# Substitutions in a minibinder against a bacteriocin immunity protein

The target is a bacterial immunity protein, of the kind that protects a cell from a bacteriocin. Its binding site combines helical surfaces with loop residues and presents both nonpolar and charged side chains.

Target sequence: MENKVIKEIDNLLSLIEQYQLKGVHPQVNTLKELQYSLNHHIKLSTREKINIHNALFIPRGGLSELYYMDVNVVQMRFVNEQLSHAFDTIGKFLID

Starting minibinder, 88 residues: MSRLARRIKKLIEELGLEEISEYKVKEGVIPMDDGDPPYYVKELSIRVYTPDGEPLPKRTITIIIPDDEEAEELLVEEVRIFLEKIKQ

Here is the predicted structure of the unmutated complex.
Amino acid sequence: MENKVIKEIDNLLSLIEQYQLKGVHPQVNTLKELQYSLNHHIKLSTREKINIHNALFIPRGGLSELYYMDVNVVQMRFVNEQLSHAFDTIGKFLID
Amino acid sequence: MSRLARRIKKLIEELGLEEISEYKVKEGVIPMDDGDPPYYVKELSIRVYTPDGEPLPKRTITIIIPDDEEAEELLVEEVRIFLEKIKQ
């Protein structure tokens, strides 16, 4: 689980940079902090996981607002499917 | 059908998207330590289709907060914003 989460954080950070997804600088910082904790085997309490989840996925201004728009429907589908997979993997780890 | 699911259905109907939308609602509770109120989990997964019948990517929105009513209101508001954006 944790190795998969670390990989999906890397994927998500790459997508944010590659497709210039805006408005999520605080969430990027939170993702890097989470990745640091996982890489160093720091155990997170239930409260810490909920706080991280809410910092990442708040309904307005959070990662959940990221929905890549492109005139190329194939590209749009490809990018958003990867975002969704990353959100799902990271979110499930934080909620169990 | 839960209250949240009924609200989401009504919103989709209001926006005229019933025939090209699929959604699923999940609800849960996270118990906390001694003396703390629980957190309420509300999750909506929604998919919209193009007029050609091709699925757009699914969007999942999850709210975790100690106030059940507030979580529901925030989720419905976020879904409205999303659907209005897609409708354009």
């Amino acid at each position: 689980m944790e190795n998969k989460v670390i990989k999906e954080i890397d994927n998500l950070l790459s997508l944010i940079e590659q497709y210039q997804l805006k408005g999520v600088h605080p969430q990027v910082n939170t993702l890097k902090e989470l990745q640091y904790s996982l890489n160093h085997h720091i155990k997170l309490s239930t409260r810490e996981k909920i706080n991280i989840h809410n910092a990442l996925f708040i309904p307005r201004g959070g990662l959940s607002e990221l929905y890549y728009m492109d005139v190329n429907v194939v590209q749009m589908r490809f990018v958003n499917e990867q975002l969704s997979h990353a959100f799902d993997t990271i979110g499930k780890f934080l909620i169990d | 059908m839960s209250r949240l699911a009924r609200r989401i259905k009504k919103l989709i109907e209001e926006l005229g998207l019933e025939e090209i939308s699929e959604y699923k609602v999940k609800e849960g509770v996270i118990p906390m330590d001694d003396g703390d109120p629980p957190y309420y989990v509300k999750e909506l997964s929604i998919r919209v289709y193009t007029p050609d019948g091709e699925p757009l990517p699914k969007r999942t929105i999850t709210i975790i907060i100690p106030d059940d009513e507030e979580a529901e209101e925030l989720l419905v508001e976020e879904v409205r914003i999303f659907l209005e954006k897609i409708k354009q």

All structures and binding effects described here are computed, not measured.

The binder starts with its three strands against target Ile50, His53, Pro59 and Ser64, while its second helix lies along target Pro59, Glu65 and Tyr67. Each trial makes two substitutions in the working design, the best binder so far, and is compared with it. Substituted residues always belong to the binder.

## Trial 1: Gln36 and Lys59

Glutamine in place of Asp36, with lysine in place of Arg59, is predicted to be strongly deleterious. Loop residue Asp36 forms a salt bridge with target Arg47, and Arg59, on the third strand, hydrogen-bonds to the backbone of target Ser64. The variant cannot be placed reliably, so its own contacts are unknown.

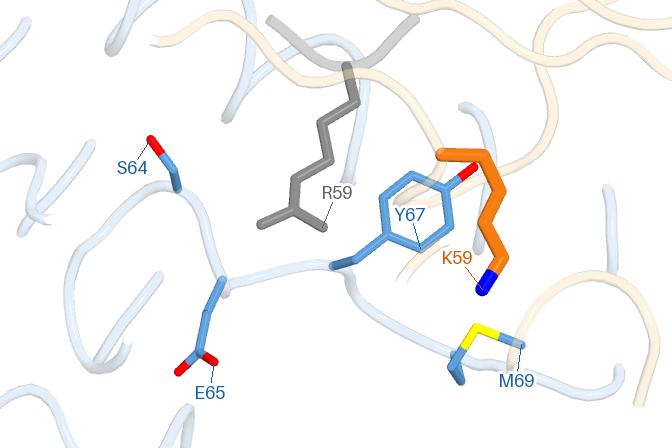
Lysine (new, orange) in place of Arg59 (old, gray), overlaid on the earlier pose, with target Ser64, Glu65, Tyr67 and Met69 in blue. Here and below, any dashes link polar atoms that lie close in one sampled model; the text counts only contacts that most of the models share.

## Trial 2: Phe39 and Gln56

With phenylalanine in place of Tyr39 and glutamine in place of Leu56, the binder scores far below the working design. Tyr39, on the second strand, rests against target Ile50, while loop residue Leu56 grazes target Tyr67 and Met76. No dependable pose emerges to show whether the missing hydroxyl or the more polar loop matters.

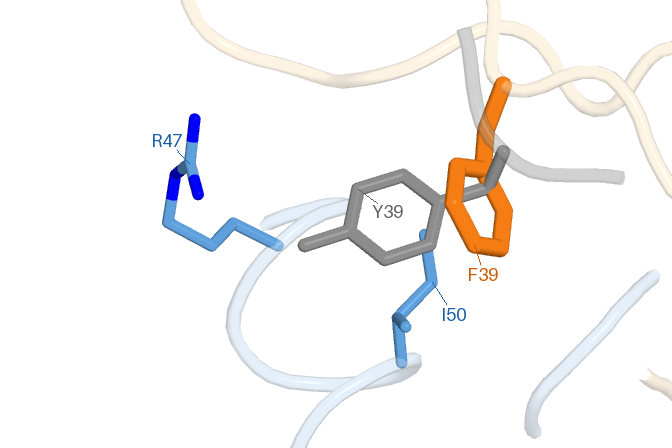
Phenylalanine in place of Tyr39, overlaid near target Arg47 and Ile50.

## Trial 3: Gln36 and Asp81

Glutamine in place of Asp36 and aspartate in place of Ile81 are together predicted to be deleterious. The pose is uncertain, but uncharged glutamine cannot keep the salt bridge to target Arg47. Ile81, in the second helix, only brushes target Arg60, and offering that arginine an acid does not rescue the pair.

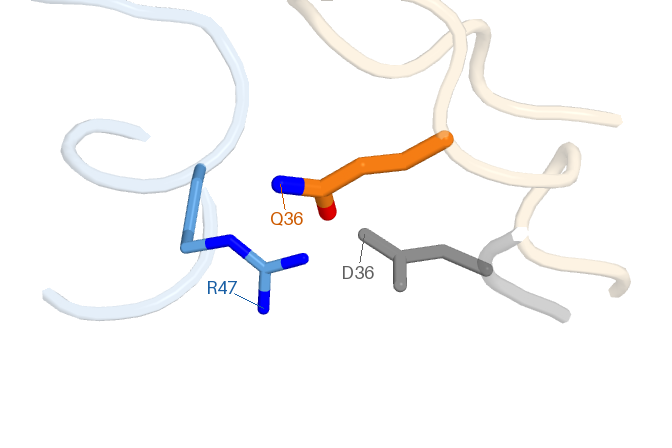
Glutamine in place of Asp36, overlaid near target Arg47.

## Trial 4: Phe39 and Lys77

Phenylalanine in place of Tyr39, now with lysine in place of Glu77, scores far below the working design. The variant has no reliable pose. Helix residue Glu77 lightly touches target Arg60, so lysine could introduce repulsion, although the phenylalanine shared with trial 2 is also suspect.

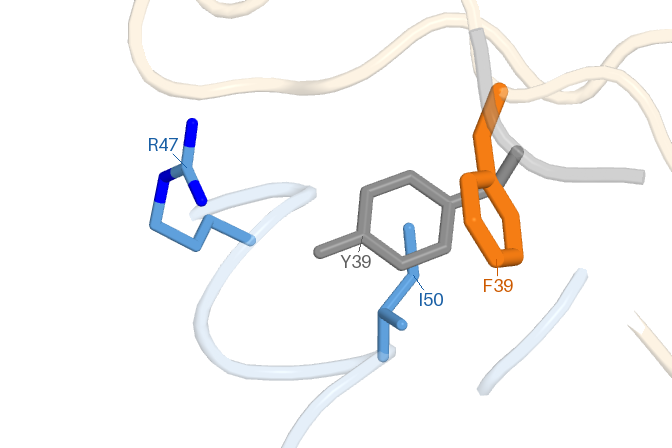
Phenylalanine in place of Tyr39, superposed beside target Arg47 and Ile50.

## Trial 5: His64 and Asp78

Histidine in place of Ile64, with aspartate in place of Glu78, is predicted to be deleterious. On the third strand, Ile64 contacts target Ile50, His53 and Ile95 and makes a backbone hydrogen bond to Asn54. Histidine keeps only the His53 contact, suggesting a cost in nonpolar packing. In the helix, Asp78 leaves a negative charge beside target Glu65.

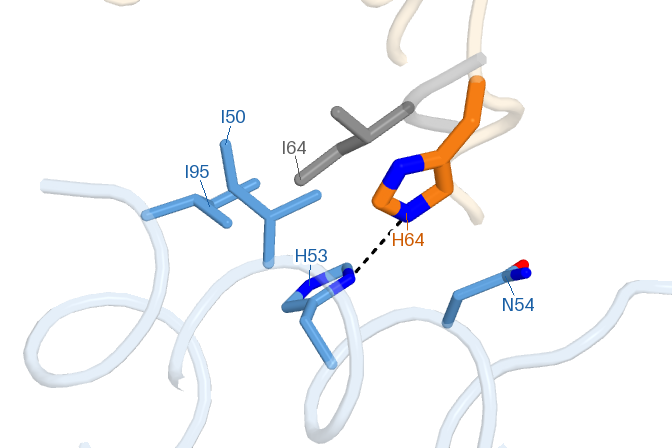
Histidine in place of Ile64, with target Ile50, His53, Asn54 and Ile95.

## Trial 6: Asn62 and Trp78

Asparagine in place of Thr62 and tryptophan in place of Glu78 are jointly predicted to be neutral, and are not retained. Strand position 62 switches from target His53 to Ile95. Tryptophan removes the charge near target Glu65 and lies against Pro59 and Ser64. Binder Arg59 gains contacts while binder Pro57 loses a backbone hydrogen bond, so gains and losses may cancel.

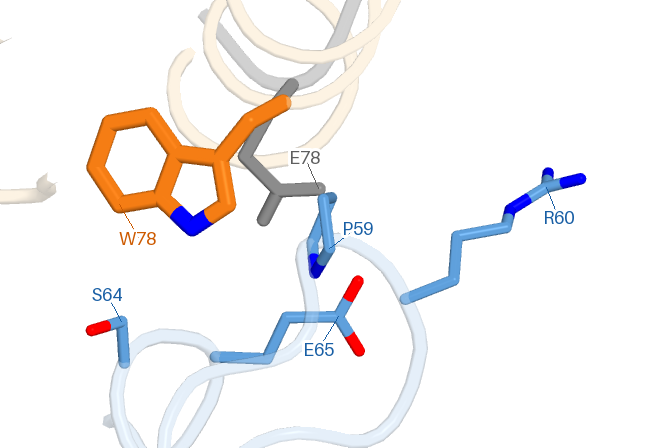
Tryptophan in place of Glu78, with target Pro59, Arg60, Ser64 and Glu65.

## Trial 7: Ile39 and Leu62

A variant with isoleucine in place of Tyr39 and leucine in place of Thr62 scores far below the working design. The original strand residues meet target Ile50 and His53, respectively. Their aliphatic replacements may fit poorly, but without a trustworthy pose the cause remains open.

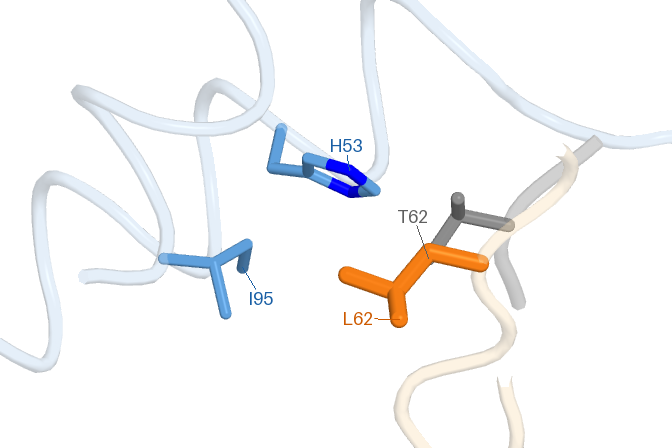
Leucine in place of Thr62, with target His53 and Ile95.

## Trial 8: Gln36 and Asn59

Glutamine in place of Asp36, paired with asparagine in place of Arg59, is predicted to be strongly deleterious. No clear pose results. Target Arg47 again loses its acidic partner, and asparagine may be too short to reach the backbone of target Ser64.

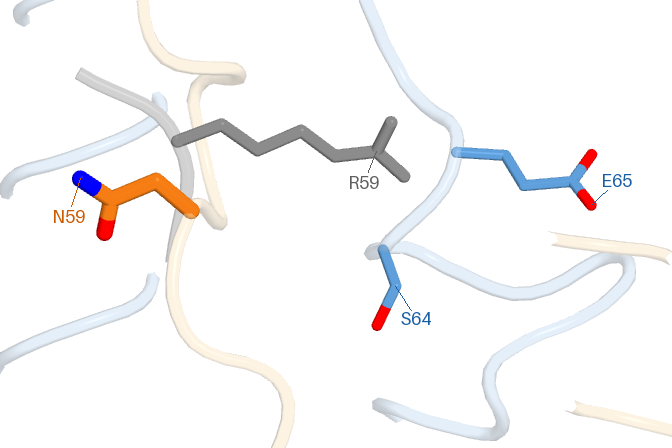
Asparagine in place of Arg59, with target Ser64 and Glu65.

## Trial 9: Thr64 and Met78

With threonine in place of Ile64 and methionine in place of Glu78, the binder scores far below the working design. Its placement is unresolved. Methionine removes the acid near target Glu65, but the smaller, polar threonine plausibly covers target Ile50 and Ile95 less well than isoleucine.

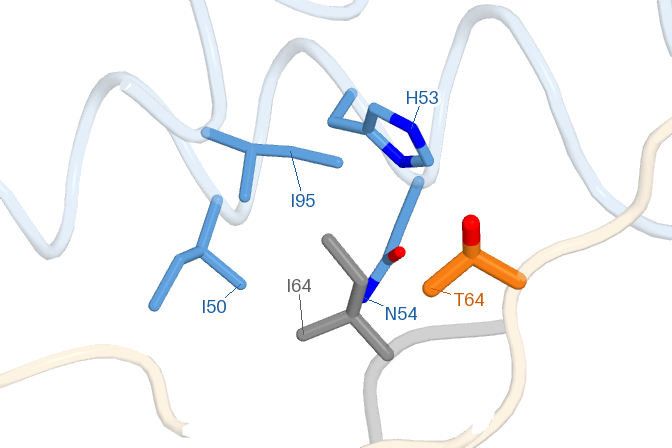
Threonine in place of Ile64, overlaid near target Ile50, His53, Asn54 and Ile95.

## Trial 10: Asp74 and Ser78

Aspartate in place of Leu74, with serine in place of Glu78, is predicted to be beneficial, and both enter the working design. In the second helix, Asp74 keeps leucine's contact with target Pro59 and also reaches the positively charged Arg60. Ser78 hydrogen-bonds to target Glu65 and the backbone of Pro59.

Exchanging like-charge repulsion for hydrogen bonds is a plausible explanation, though neither substitution is tested alone. Elsewhere, binder Lys85 meets target Met69, and binder Ile64 loses its hydrogen bond to target Asn54.

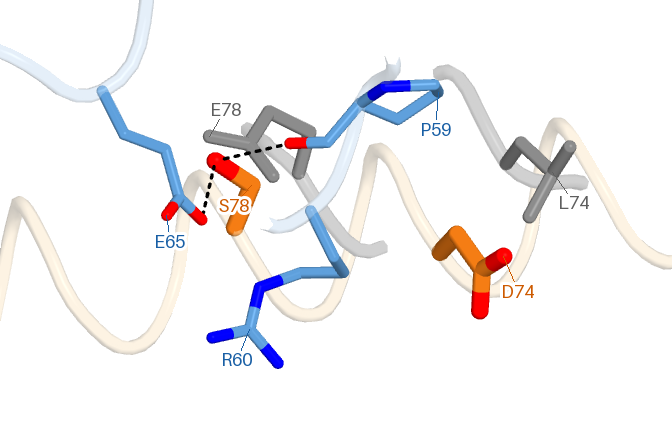
Serine in place of Glu78 and aspartate in place of Leu74, with target Pro59, Arg60 and Glu65.

## Trial 11: Glu58 and Tyr82

With glutamate in place of Lys58 and tyrosine in place of Phe82, the variant scores far above the working design and replaces it. Loop residue Lys58 has by now only a faint contact with target Ser84, whereas Glu58 makes a backbone hydrogen bond to it. In the helix, Tyr82 keeps the contact with target Tyr67 and adds Glu65.

Binder Arg59 also gains hydrogen bonds to target Ser84 and the Leu66 backbone, and settles against Phe87. Better seating of this segment may contribute, although the same arginine contacts appear in the neutral trial 6.

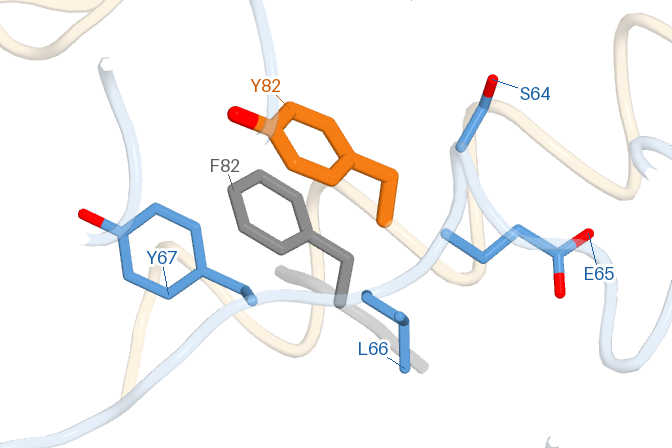
Tyrosine in place of Phe82, with target Ser64, Glu65, Leu66 and Tyr67.

## Trial 12: Asp18 and Lys19

Aspartate in place of Glu18, with lysine in place of Glu19, is predicted to be neutral, leaving the working design unchanged. Neither loop position contacts the target consistently, before or after, which probably explains why even a charge reversal is tolerated.

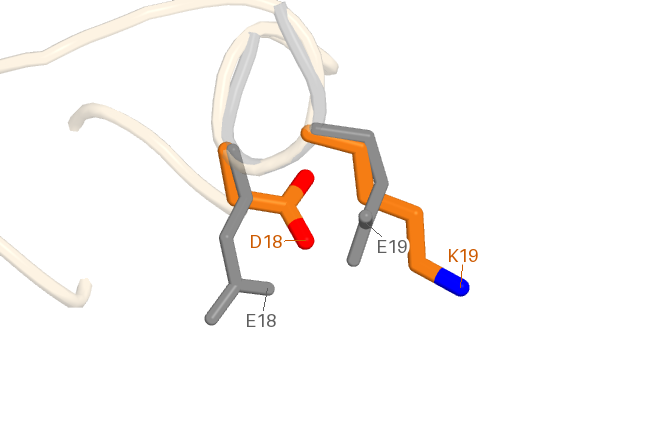
Aspartate in place of Glu18 and lysine in place of Glu19, with no target residue nearby.

## Trial 13: Val65 and Leu82

Valine in place of Ile65, with leucine in place of Tyr82, scores about level with the working design and is not adopted. Strand position 65 has no persistent target contact in either form. Leu82 touches target Glu65 and Tyr67 as tyrosine does, suggesting that packing here requires neither a ring nor a hydroxyl.

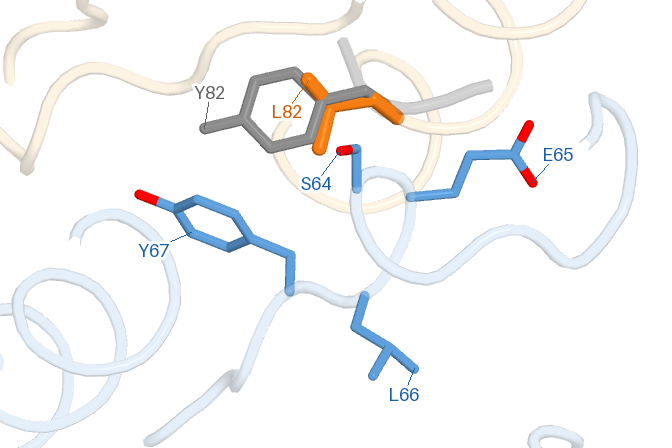
Leucine in place of Tyr82, with target Ser64, Glu65, Leu66 and Tyr67.

## Trial 14: Lys19 and Leu63

Lysine in place of Glu19 and leucine in place of Ile63 are together predicted to be strongly deleterious. Since Lys19 is tolerated in trial 12, suspicion falls on Leu63, in the third strand. It still touches target Pro59, but its different branching may disturb its neighbors: binder Ile61 loses target Ser64, and binder Glu77 loses a salt bridge to target Arg60.

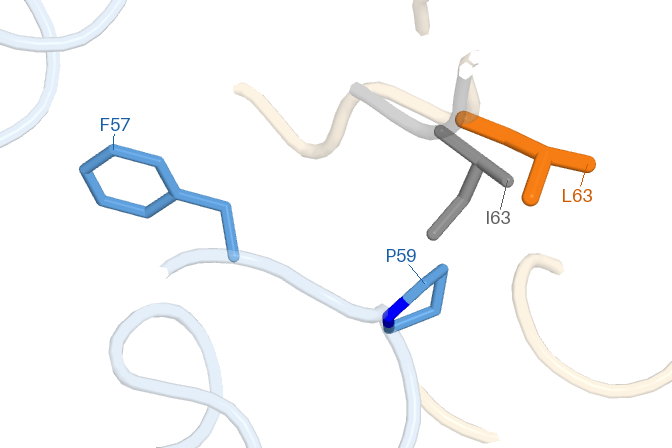
Leucine in place of Ile63, with target Phe57 and Pro59.

## Trial 15: Ile56 and Leu63

Isoleucine in place of Leu56, with leucine in place of Ile63, scores far below the working design. Position 56 stays at the fringe of the interface, while position 63 shifts from target Pro59 to Ser64. Binder Ile61 and Glu77 lose the same contacts as in trial 14, strengthening the inference that isoleucine's shape matters at 63.

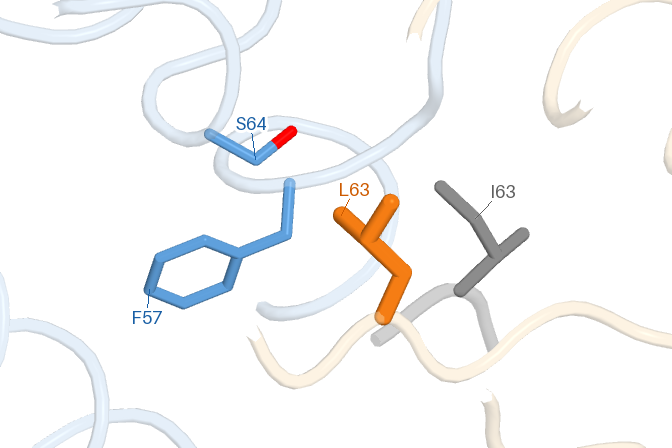
Leucine in place of Ile63, with the earlier binder overlaid, near target Phe57 and Ser64.

## Trial 16: Lys81 and His82

Lysine in place of Ile81, with histidine in place of Tyr82, is predicted to be strongly deleterious. Ile81 now lies against target Arg60 and Glu65, whereas lysine brings a probably repulsive positive charge close to Arg60. His82 keeps target Tyr67 but loses Glu65. Binder Glu58 and Arg59 also lose their hydrogen bonds to target Ser84.

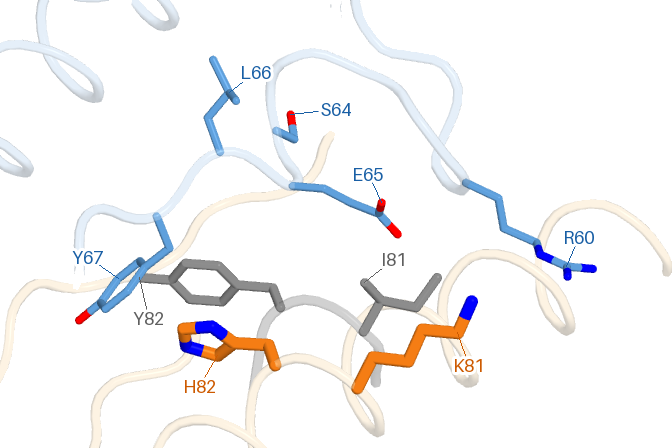
Histidine in place of Tyr82 and lysine in place of Ile81, with target Arg60, Glu65 and Tyr67.

## Trial 17: Glu55 and His61

With glutamate in place of Pro55 and histidine in place of Ile61, the binder scores far below the working design. Loop position 55 goes from grazing target Arg77 to making a backbone hydrogen bond with it, and strand position 61 still meets target Ser64. These local contacts do not explain the drop, though binder Glu77 again loses its salt bridge.

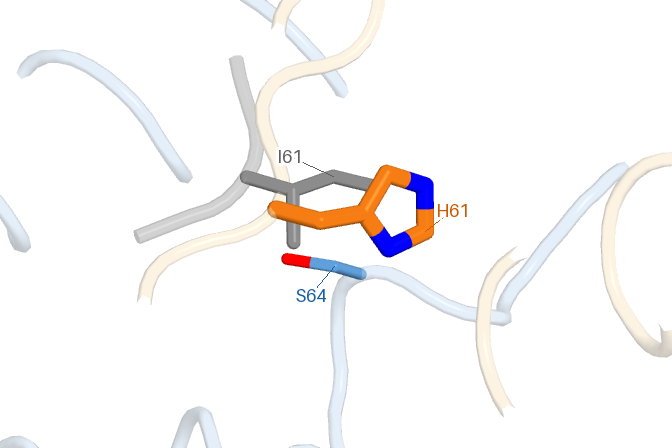
Histidine in place of Ile61, with target Ser64.

## Trial 18: Leu32 and Ile56

Leucine in place of Met32 and isoleucine in place of Leu56 are jointly predicted to be strongly deleterious. Loop position 32 keeps target Thr46 and Arg47, while position 56 gives up only marginal contacts. The cost may be indirect: binder Glu77 loses its salt bridge to target Arg60, although binder Asp74 gains one, and binder Ile81 loses its packing against the target.

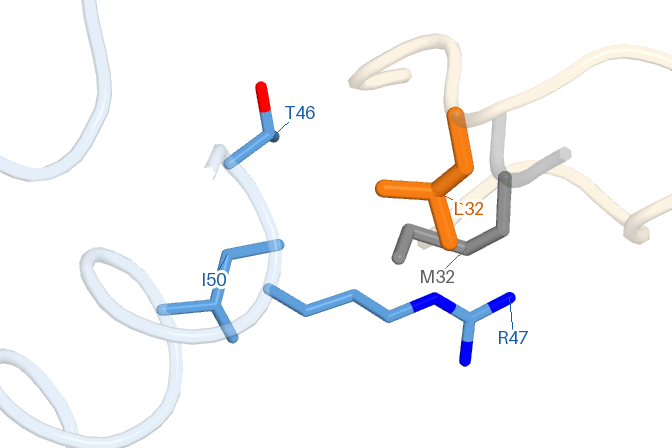
Leucine in place of Met32, with target Thr46, Arg47 and Ile50.

## Trial 19: Glu39 and Ser57

Glutamate in place of Tyr39, with serine in place of Pro57, scores far below the working design. Glu39 retains the contact with target Ile50 and adds a salt bridge to Arg47. However, Pro57 nestles against target Arg77, Asn80 and Glu81, whereas serine merely brushes Tyr67. Losing proline's packing and loop rigidity may outweigh the new charge pair, and binder Glu77 loses its salt bridge here too.

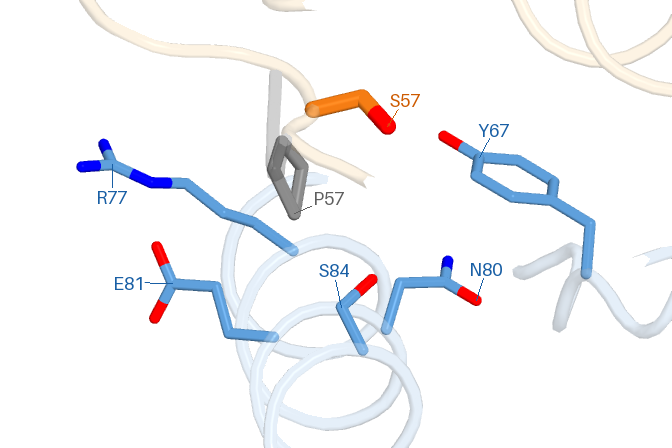
Serine in place of Pro57, with target Tyr67, Arg77, Asn80, Glu81 and Ser84.

## The final design

The best design overall comes from trial 11 and scores far above the start, with a confidently predicted interface. It carries Asp74 and Ser78 from trial 10, together with Glu58 and Tyr82.

Final sequence: MSRLARRIKKLIEELGLEEISEYKVKEGVIPMDDGDPPYYVKELSIRVYTPDGEPLPERTITIIIPDDEEAEEDLVESVRIYLEKIKQ

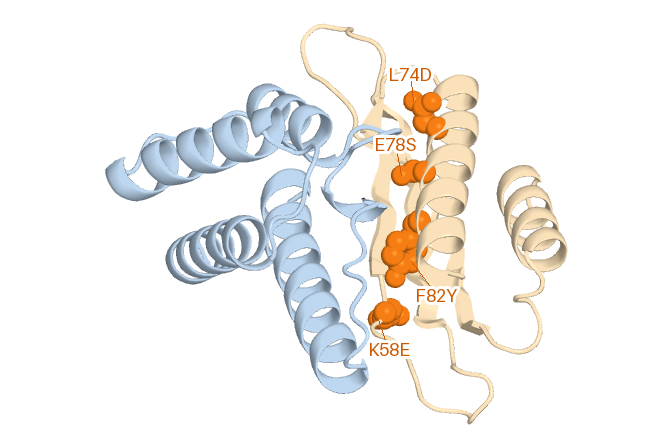
The final complex, with the target pale blue, the binder pale orange and side chains that differ from the start as orange spheres.

## What the target wants from a binder

Along the binder's second helix, the predictions favor side chains that complement the charges of the target loop. These are a small hydrogen-bond donor at 78 facing target Glu65, acids at 74 and 77 near target Arg60, and nonpolar packing at 81. Tyrosine or leucine at 82 covers target Glu65 and Tyr67.

On the strands, they favor arginine at 59 for hydrogen bonds to target Ser64, Leu66 and Ser84, isoleucine at 63 against target Pro59, isoleucine at 64 against target His53 and Ile95, and tyrosine at 39 over target Ile50. In the loops, they favor an acid at 36 for target Arg47, proline at 57, and a backbone hydrogen bond from 58 to target Ser84.

Because substitutions come in pairs, these individual preferences remain inferences. The predictions argue against an acid at 78, lysine at 81, polar residues at 64 and shorter side chains at 59. They also caution against seemingly conservative exchanges, such as leucine at 63 or phenylalanine at 39.